Client: What surface does this nanobody cover on its target, a bacterial UPF0033 domain-containing protein?

The target sequence is: MSDIKTVDARGLSCPEPALRAKRAMRDLGSGRIEVIIDNGTARDNVERVARLGGWSVDARELEGEEVWLLLEKS

The starting binder is: EVQLVESGGGLVQPGGSLRLSCAASGFTFDYFPMSWVRQAPGKGLEWVATIFLYGEITDYVDSVKGRFTISRDNAKKSLYLQMNSLRAEDTAVYYCAKEKSYTTRPSFDYRGQGTLVTVSS

Structure prediction before any mutation:
Amino acid sequence: MSDIKTVDARGLSCPEPALRAKRAMRDLGSGRIEVIIDNGTARDNVERVARLGGWSVDARELEGEEVWLLLEKS
Amino acid sequence: EVQLVESGGGLVQPGGSLRLSCAASGFTFDYFPMSWVRQAPGKGLEWVATIFLYGEITDYVDSVKGRFTISRDNAKKSLYLQMNSLRAEDTAVYYCAKEKSYTTRPSFDYRGQGTLVTVSS
């Protein structure tokens, strides 16, 4: 059973990372979602979609050019 | 109050394995990234690995990649470090650390007393 709070979008091409993040936010409604991505375009797109949906975004750069994003909505 | 208690350290030969554990209490465990940091004799603290909220996302310092595995059990409020293929350079006191903020560098504000790992032939 997949955990809707974690979105692994590494290796995915635009627009798939943002679409998966949007689906997770829609399905969870509110709370905390973590997203892992591996390119700057995906990061920009996920951040934009999250903010339009009323979710805050924090980012942390990891080893290997990966970025972890935390999406939060009360 | 935040409490972190490390265990599982010991003396092991090069190439050996150890599994470290950390019991956490006093906070909502699954709200925070958790880390292992270590301090070798005469040196400063070195970040080793971080595991994020739900256990699927991890990050490691290059020198331990492929040898160490961080894991967590949110139901048991526990953090683990499986250490394989140990080398003399891994000798250190290992600390479990709660990240103060998930958006900045690892924080040392909350850590346990540490558990000593000695790798020696």
């Amino acid at each position: 059973m997949s955990d809707i709070k974690t979105v692994d979008a590494r290796g995915l091409s635009c627009p798939e990372p943002a679409l998966r993040a949007k689906r997770a936010m829609r399905d969870l409604g509110s709370g905390r979602i973590e997203v892992i991505i591996d390119n700057g375009t995906a990061r920009d797109n996920v951040e934009r979609v999250a903010r339009l949906g009323g979710w805050s975004v924090d980012a942390r750069e990891l080893e290997g050019e990966e970025v972890w994003l935390l999406l939060e909505k009360s | 109050e935040v409490q972190l208690v490390e265990s599982g350290g010991g003396l092991v030969q090069p190439g050996g394995s150890l599994r470290l554990s950390c019991a956490a209490s006093g906070f909502t465990f699954d709200y925070f990234p958790m880390s292992w940091v270590r301090q070798a004799p005469g040196k400063g603290l070195e970040w080793v690995a971080t595991i994020f909220l739900y256990g699927e996302i991890t990050d490691y310092v290059d020198s331990v990649k492929g040898r160490f595995t961080i894991s967590r059990d949110n139901a048991k409020k526990s953090l683990y470090l499986q250490m394989n293929s140990l080398r003399a350079e891994d000798t250190a006191v290992y600390y479990c650390a709660k990240e103060k903020s998930y958006t900045t560098r690892p924080s040392f504000d909350y850590r346990g007393q540490g558990t000593l790992v000695t790798v020696s032939s």

Consultant: Mostly a face of beta strands, where a tryptophan and aliphatic side chains lie among charged ones. All structures and binding outcomes here are computed estimates, not measurements. Numbering runs sequentially along each chain, without an antibody scheme.

Client: If the binder carried leucine in place of Phe52, would predicted binding get stronger?

Consultant: No, it is predicted to weaken greatly. In CDR2, Phe52 rests against target Arg60, Leu62 and Trp68. The variant has no reliable pose, perhaps because leucine cannot cover that patch.

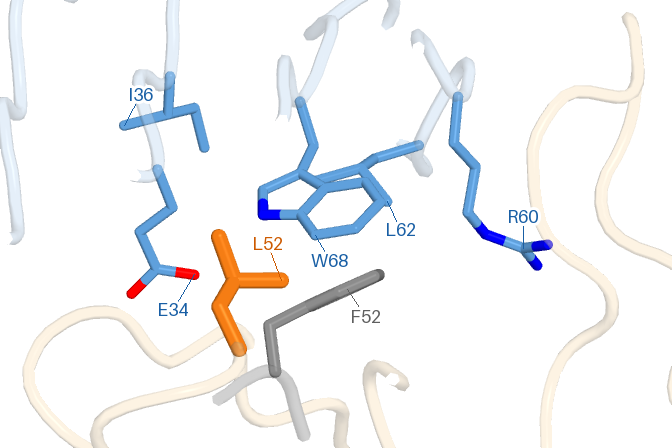
Leucine (new, orange) in place of Phe52 (old, gray), with target residues including Arg60, Leu62 and Trp68 in blue. Dashes in these pictures mark polar contacts in a single prediction; the text counts only contacts that most of the models share.

Client: Is asparagine in place of Ile57 a help, a hindrance, or neither?

Consultant: A large predicted hindrance. This CDR2 isoleucine nestles among target Thr6, Glu34, Ile36 and Trp68. No convincing complex emerges with asparagine, which is plausibly too polar here.

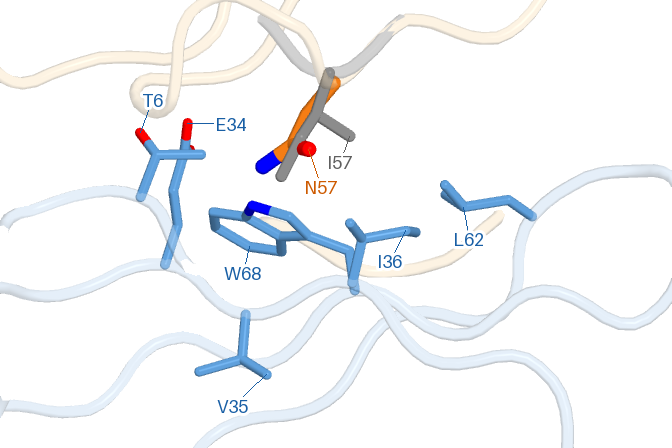
Asparagine in place of Ile57, overlaid on the earlier pose, near target Ile36 and Trp68.

Client: Suppose we introduce arginine in place of Tyr31, lysine in place of Tyr54 and tyrosine in place of Ile57. What happens?

Consultant: Predicted binding weakens sharply, leaving the pose uncertain. Tyr31 in CDR1 contacts target Arg32, and Tyr54 in CDR2 contacts target Lys5 and Glu34. Repulsion between positive charges or crowding at binder position 57 could be responsible.

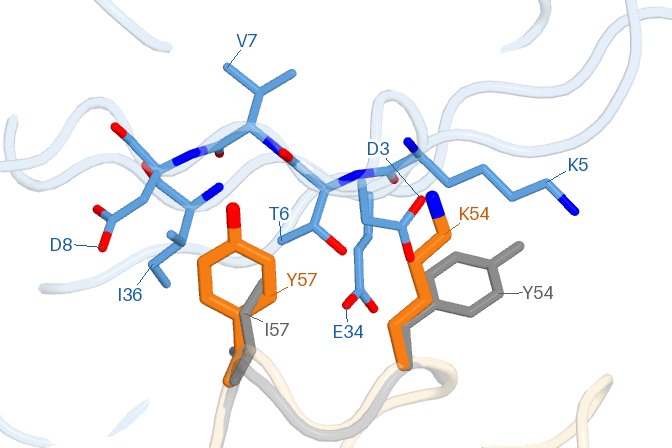
Tyrosine in place of Ile57 and lysine in place of Tyr54, overlaid on the earlier pose, near target Lys5, Glu34 and Ile36.

Client: What's lysine in place of Tyr31 likely to do?

Consultant: Likely nothing, by prediction. Lysine still leans on target Arg32 but loses the backbone hydrogen bond, while binder Arg105 approaches the like-charged target Arg60. The ring seems dispensable, though Tyr31 stays.

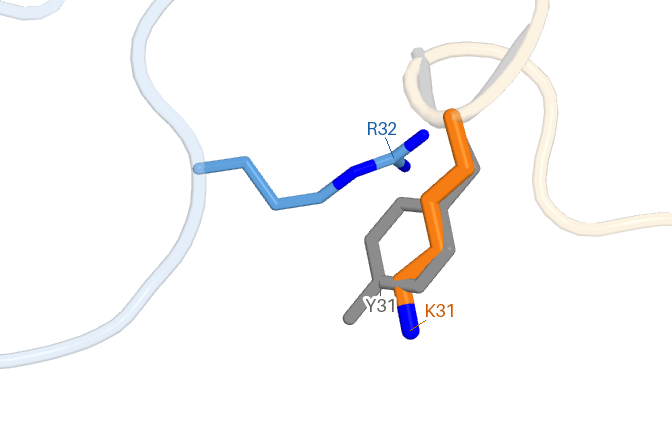
Lysine in place of Tyr31, beside target Arg32.

Client: Which is predicted to bind more tightly, the best design so far or a variant with histidine in place of Glu56, methionine in place of Ile57 and threonine in place of Pro106?

Consultant: Neither; they are modelled as about equivalent. Histidine keeps the CDR2 contact with target Thr6, methionine trades target Thr6 for Val35, and threonine loses a faint CDR3 contact with target Arg60.

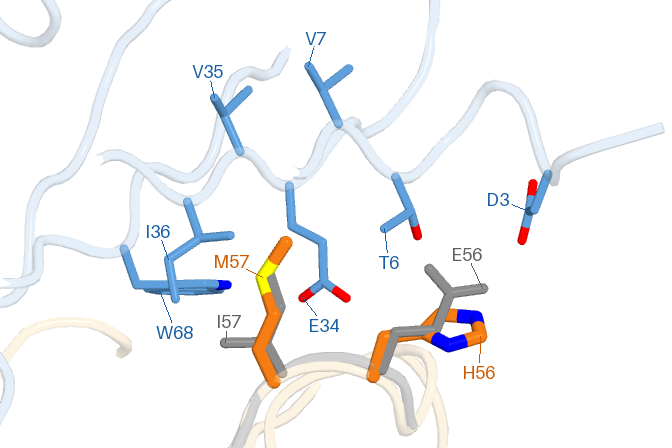
Methionine in place of Ile57 and histidine in place of Glu56, near target Thr6, Val35 and Trp68.

Client: Would tryptophan in place of Thr50, isoleucine in place of Leu53 and threonine in place of Glu56 strengthen modelled binding?

Consultant: No, these CDR2 mutations are expected to weaken it greatly, with no dependable pose. Thr50 grazes target Arg60, while Leu53 touches target Trp68 and makes a backbone hydrogen bond to target Glu34. Added bulk or branching might disturb this, but no mutation is isolated.

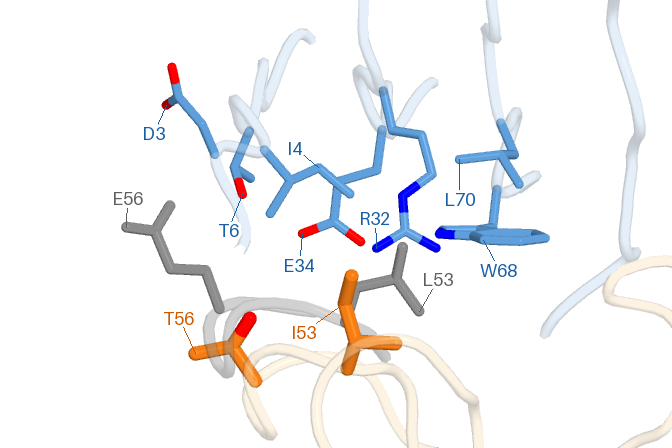
Isoleucine in place of Leu53 and threonine in place of Glu56, near target Thr6, Glu34 and Trp68.

Client: Your verdict on leucine in place of Phe52, serine in place of Asp59 and leucine in place of Tyr102?

Consultant: A predicted hindrance, with placement unresolved. Asp59 in CDR2 hydrogen-bonds to target Glu63's backbone, and Tyr102 in CDR3 covers target Asp58, Trp68 and Leu70. The Phe52 mutation hurts by itself, so the others need not be harmful.

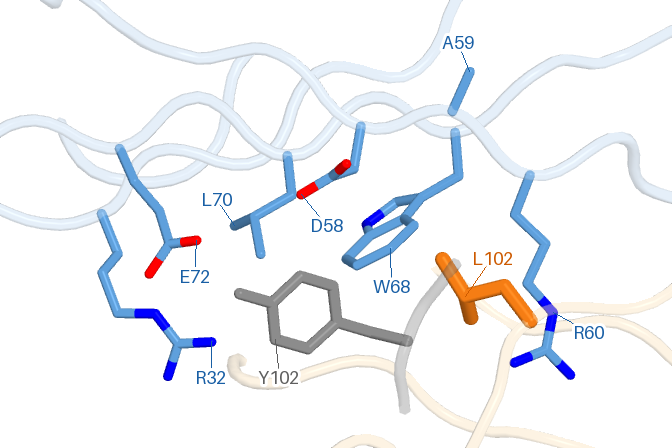
Leucine in place of Tyr102, overlaid on the earlier pose, near target Asp58, Trp68 and Leu70.

Client: Suppose we put tyrosine in place of Phe52?

Consultant: Computed binding weakens, and the pose becomes doubtful. Only a hydroxyl is added, and leucine also fares poorly, suggesting a close fit for phenylalanine against target Leu62 and Trp68.

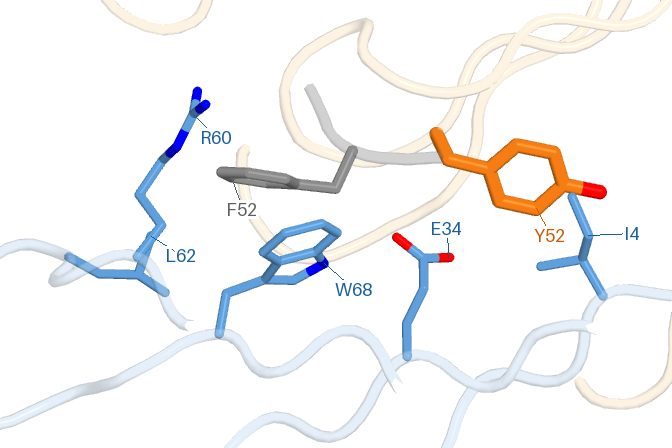
Tyrosine in place of Phe52, near target Arg60, Leu62 and Trp68.

Client: What's arginine in place of Glu99 likely to do?

Consultant: Diminish predicted binding severely. Glu99 in CDR3 forms a salt bridge with target Arg60. Reversing the charge presumably turns attraction into repulsion, and no credible pose remains.

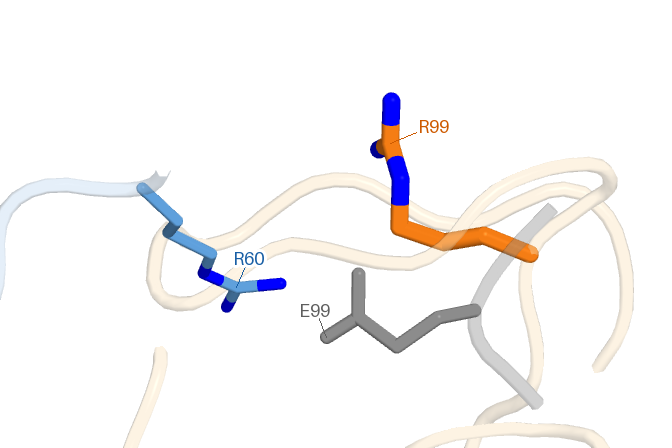
Arginine in place of Glu99, overlaid on the earlier pose, beside target Arg60.

Client: Compare leucine in place of Glu56 with the best design so far: which is expected to bind more tightly?

Consultant: The leucine variant, by prediction, so it carries forward. Both side chains lie against target Thr6, so the contacts don't explain the gain. Shedding a charge there may help.

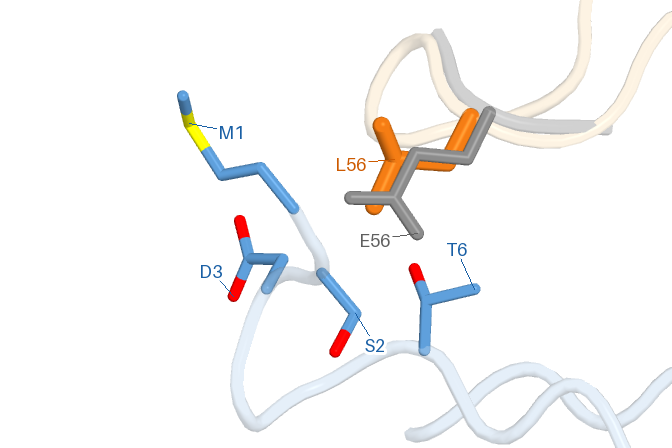
Leucine in place of Glu56, near target Asp3 and Thr6.

Client: With aspartate in place of Pro106, would computed binding get stronger?

Consultant: No, it is predicted to fall steeply, without a settled pose. Proline only brushes target Arg60. An acid looks attractive there, but proline's rigidity may support CDR3. Threonine is tolerated alongside other mutations, so aspartate itself may be the problem.

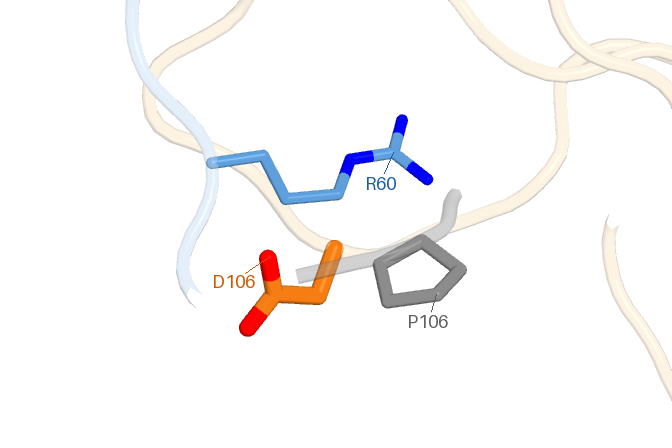
Aspartate in place of Pro106, overlaid on the earlier pose, beside target Arg60.

Client: Is methionine in place of Ile57, by itself, a help or a hindrance?

Consultant: A large computed hindrance. Isoleucine's fit against target Ile36 and Trp68 gives way to an uncertain pose. Methionine is tolerated alongside binder His56 and Thr106, so its effect apparently depends on context.

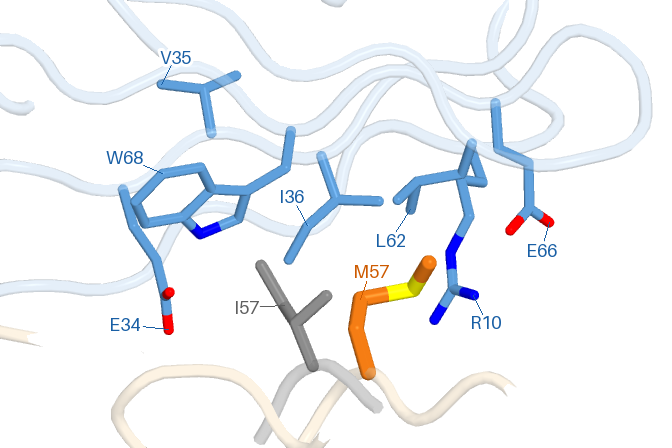
Methionine in place of Ile57, near target Glu34, Ile36 and Trp68.

Client: Suppose we introduce glutamate in place of Tyr31, alanine in place of Leu56 and glycine in place of Tyr102?

Consultant: Binding is expected to improve, and all three carry forward. Glu31 gains a salt bridge with target Arg32. Ala56 scarcely reaches target Thr6, Gly102 gives up tyrosine's packing against target Asp58 and a backbone hydrogen bond to target Arg60, and binder Thr103 also loses its packing on that aspartate. The salt bridge may outweigh these losses, but no variant isolates it.

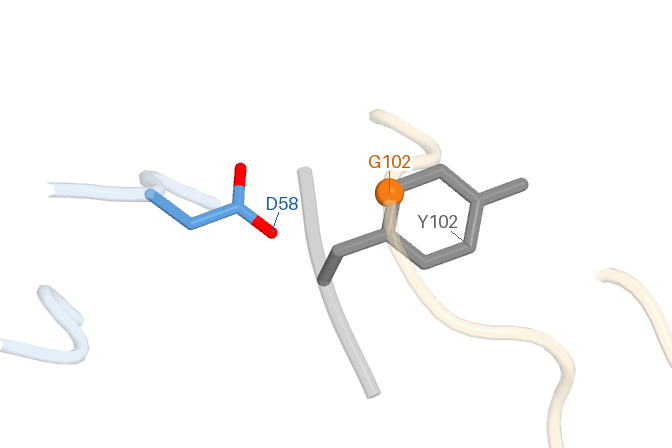
Glycine in place of Tyr102, beside target Asp58.

Client: What's tryptophan in place of Gly55 likely to do?

Consultant: Greatly diminish modelled binding, leaving no trustworthy pose. Gly55 only skims target Glu34, so CDR2 may need glycine's small size or backbone freedom.

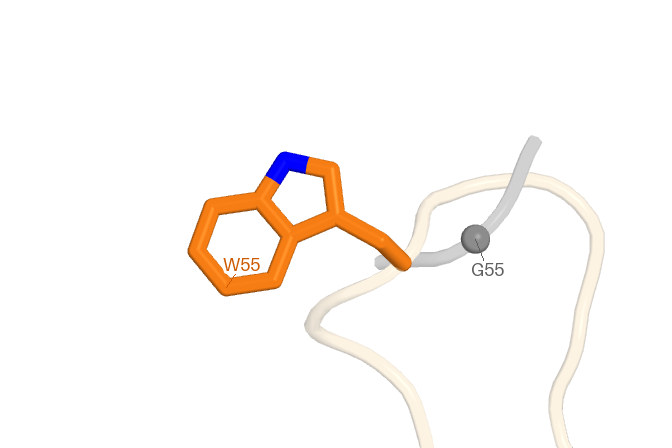
Tryptophan in place of Gly55, with no target residue close enough to draw.

Client: Which has the stronger predicted binding, the variant with leucine in place of Ser101 or the best design so far?

Consultant: The leucine variant is predicted to be stronger, and it is kept. This CDR3 serine has no lasting target contact, whereas leucine reaches target Trp68 and Leu70, plausibly burying hydrophobic surface. Binder Pro33 also gains contact with target Trp68, and binder Thr50 and Thr104 gain hydrogen bonds to target Arg60 and Glu61, respectively. Binder Tyr54 loses a backbone hydrogen bond to target Glu34, while binder Asp62 no longer sits near the like-charged target Glu63.

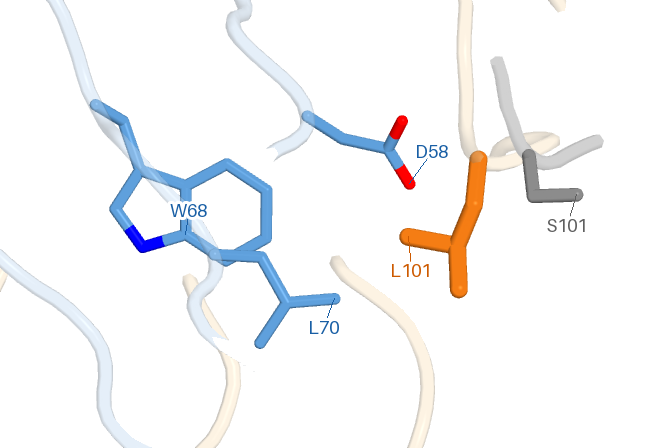
Leucine in place of Ser101, near target Asp58, Trp68 and Leu70.

Client: Would tyrosine in place of Leu53 be expected to strengthen binding?

Consultant: No, predicted binding weakens drastically, and the binder cannot be placed reliably. The larger ring may not fit against target Trp68 while preserving the backbone hydrogen bond to target Glu34.

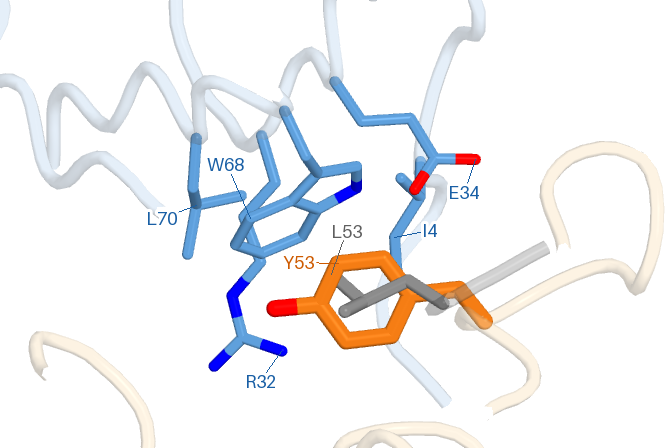
Tyrosine in place of Leu53, near target Glu34, Trp68 and Leu70.

Client: Your verdict on tryptophan in place of Tyr54?

Consultant: A predicted hindrance. Tryptophan keeps contact with target Lys5 and Glu34 and adds target Arg32 and Ile33. However, binder Glu31 swaps its salt bridge for a backbone hydrogen bond, and binder Ile57 leaves target Trp68. The extra bulk seems to cost better interactions elsewhere.

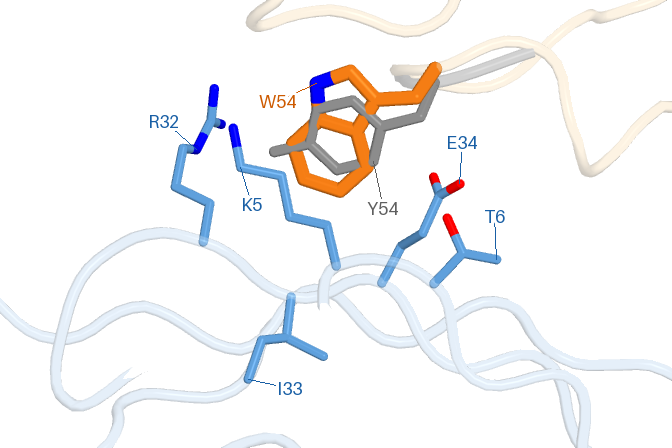
Tryptophan in place of Tyr54, near target Lys5, Arg32, Ile33 and Glu34.

Client: Suppose we put isoleucine in place of Thr103?

Consultant: Binding is expected to weaken greatly. Either CDR3 residue only grazes target Ala59 and Arg60. Binder Asp62 again nears target Glu63, but the contacts hardly explain so large a loss.

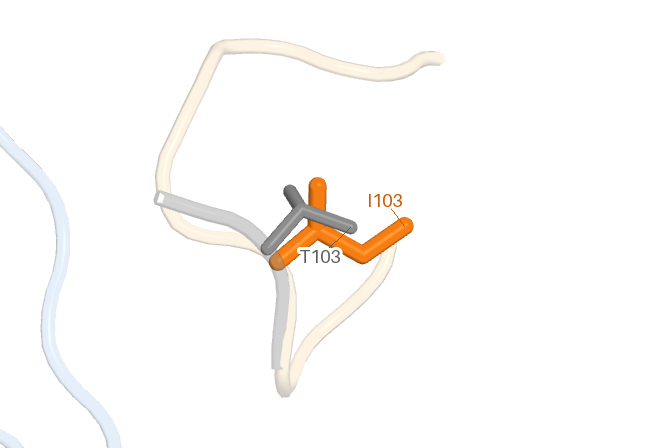
Isoleucine in place of Thr103, with no target residue close enough to draw.

Client: Which design is best overall?

Consultant: The one carrying Glu31, Ala56, Leu101 and Gly102. It has a confidently modelled interface and is predicted to bind far better than the start.

Its sequence is: EVQLVESGGGLVQPGGSLRLSCAASGFTFDEFPMSWVRQAPGKGLEWVATIFLYGAITDYVDSVKGRFTISRDNAKKSLYLQMNSLRAEDTAVYYCAKEKLGTTRPSFDYRGQGTLVTVSS

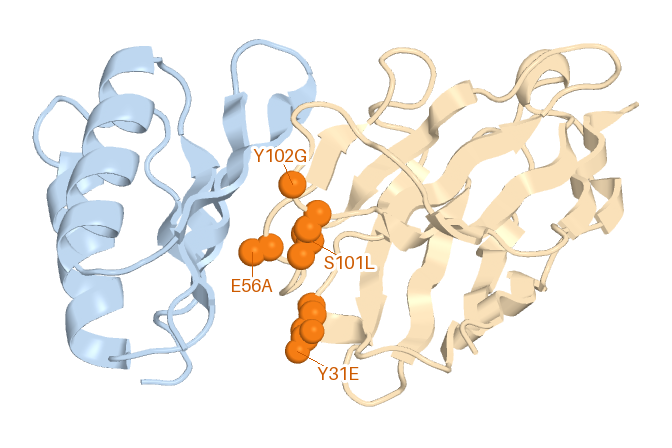
The whole final complex, with the target pale blue, the binder pale orange and side chains that differ from the start as orange spheres.

Client: What does this target want from a binder?

Consultant: The predictions favor close-fitting hydrophobic cover around target Trp68, supplied by binder Phe52, Leu53, Ile57 and Leu101. They also favor acids facing the arginines: binder Glu99 at target Arg60 and, less certainly, binder Glu31 at target Arg32. On the binder, position 54 prefers tyrosine to tryptophan, and position 56 does well with a nonpolar side chain.

They argue against reversing the charge of binder Glu99, reshaping the binder's side chains at 52 and 53, or making 57 polar. Faint contact is no guarantee of freedom either: on the binder, avoid tryptophan at 55, isoleucine at 103 and aspartate at 106.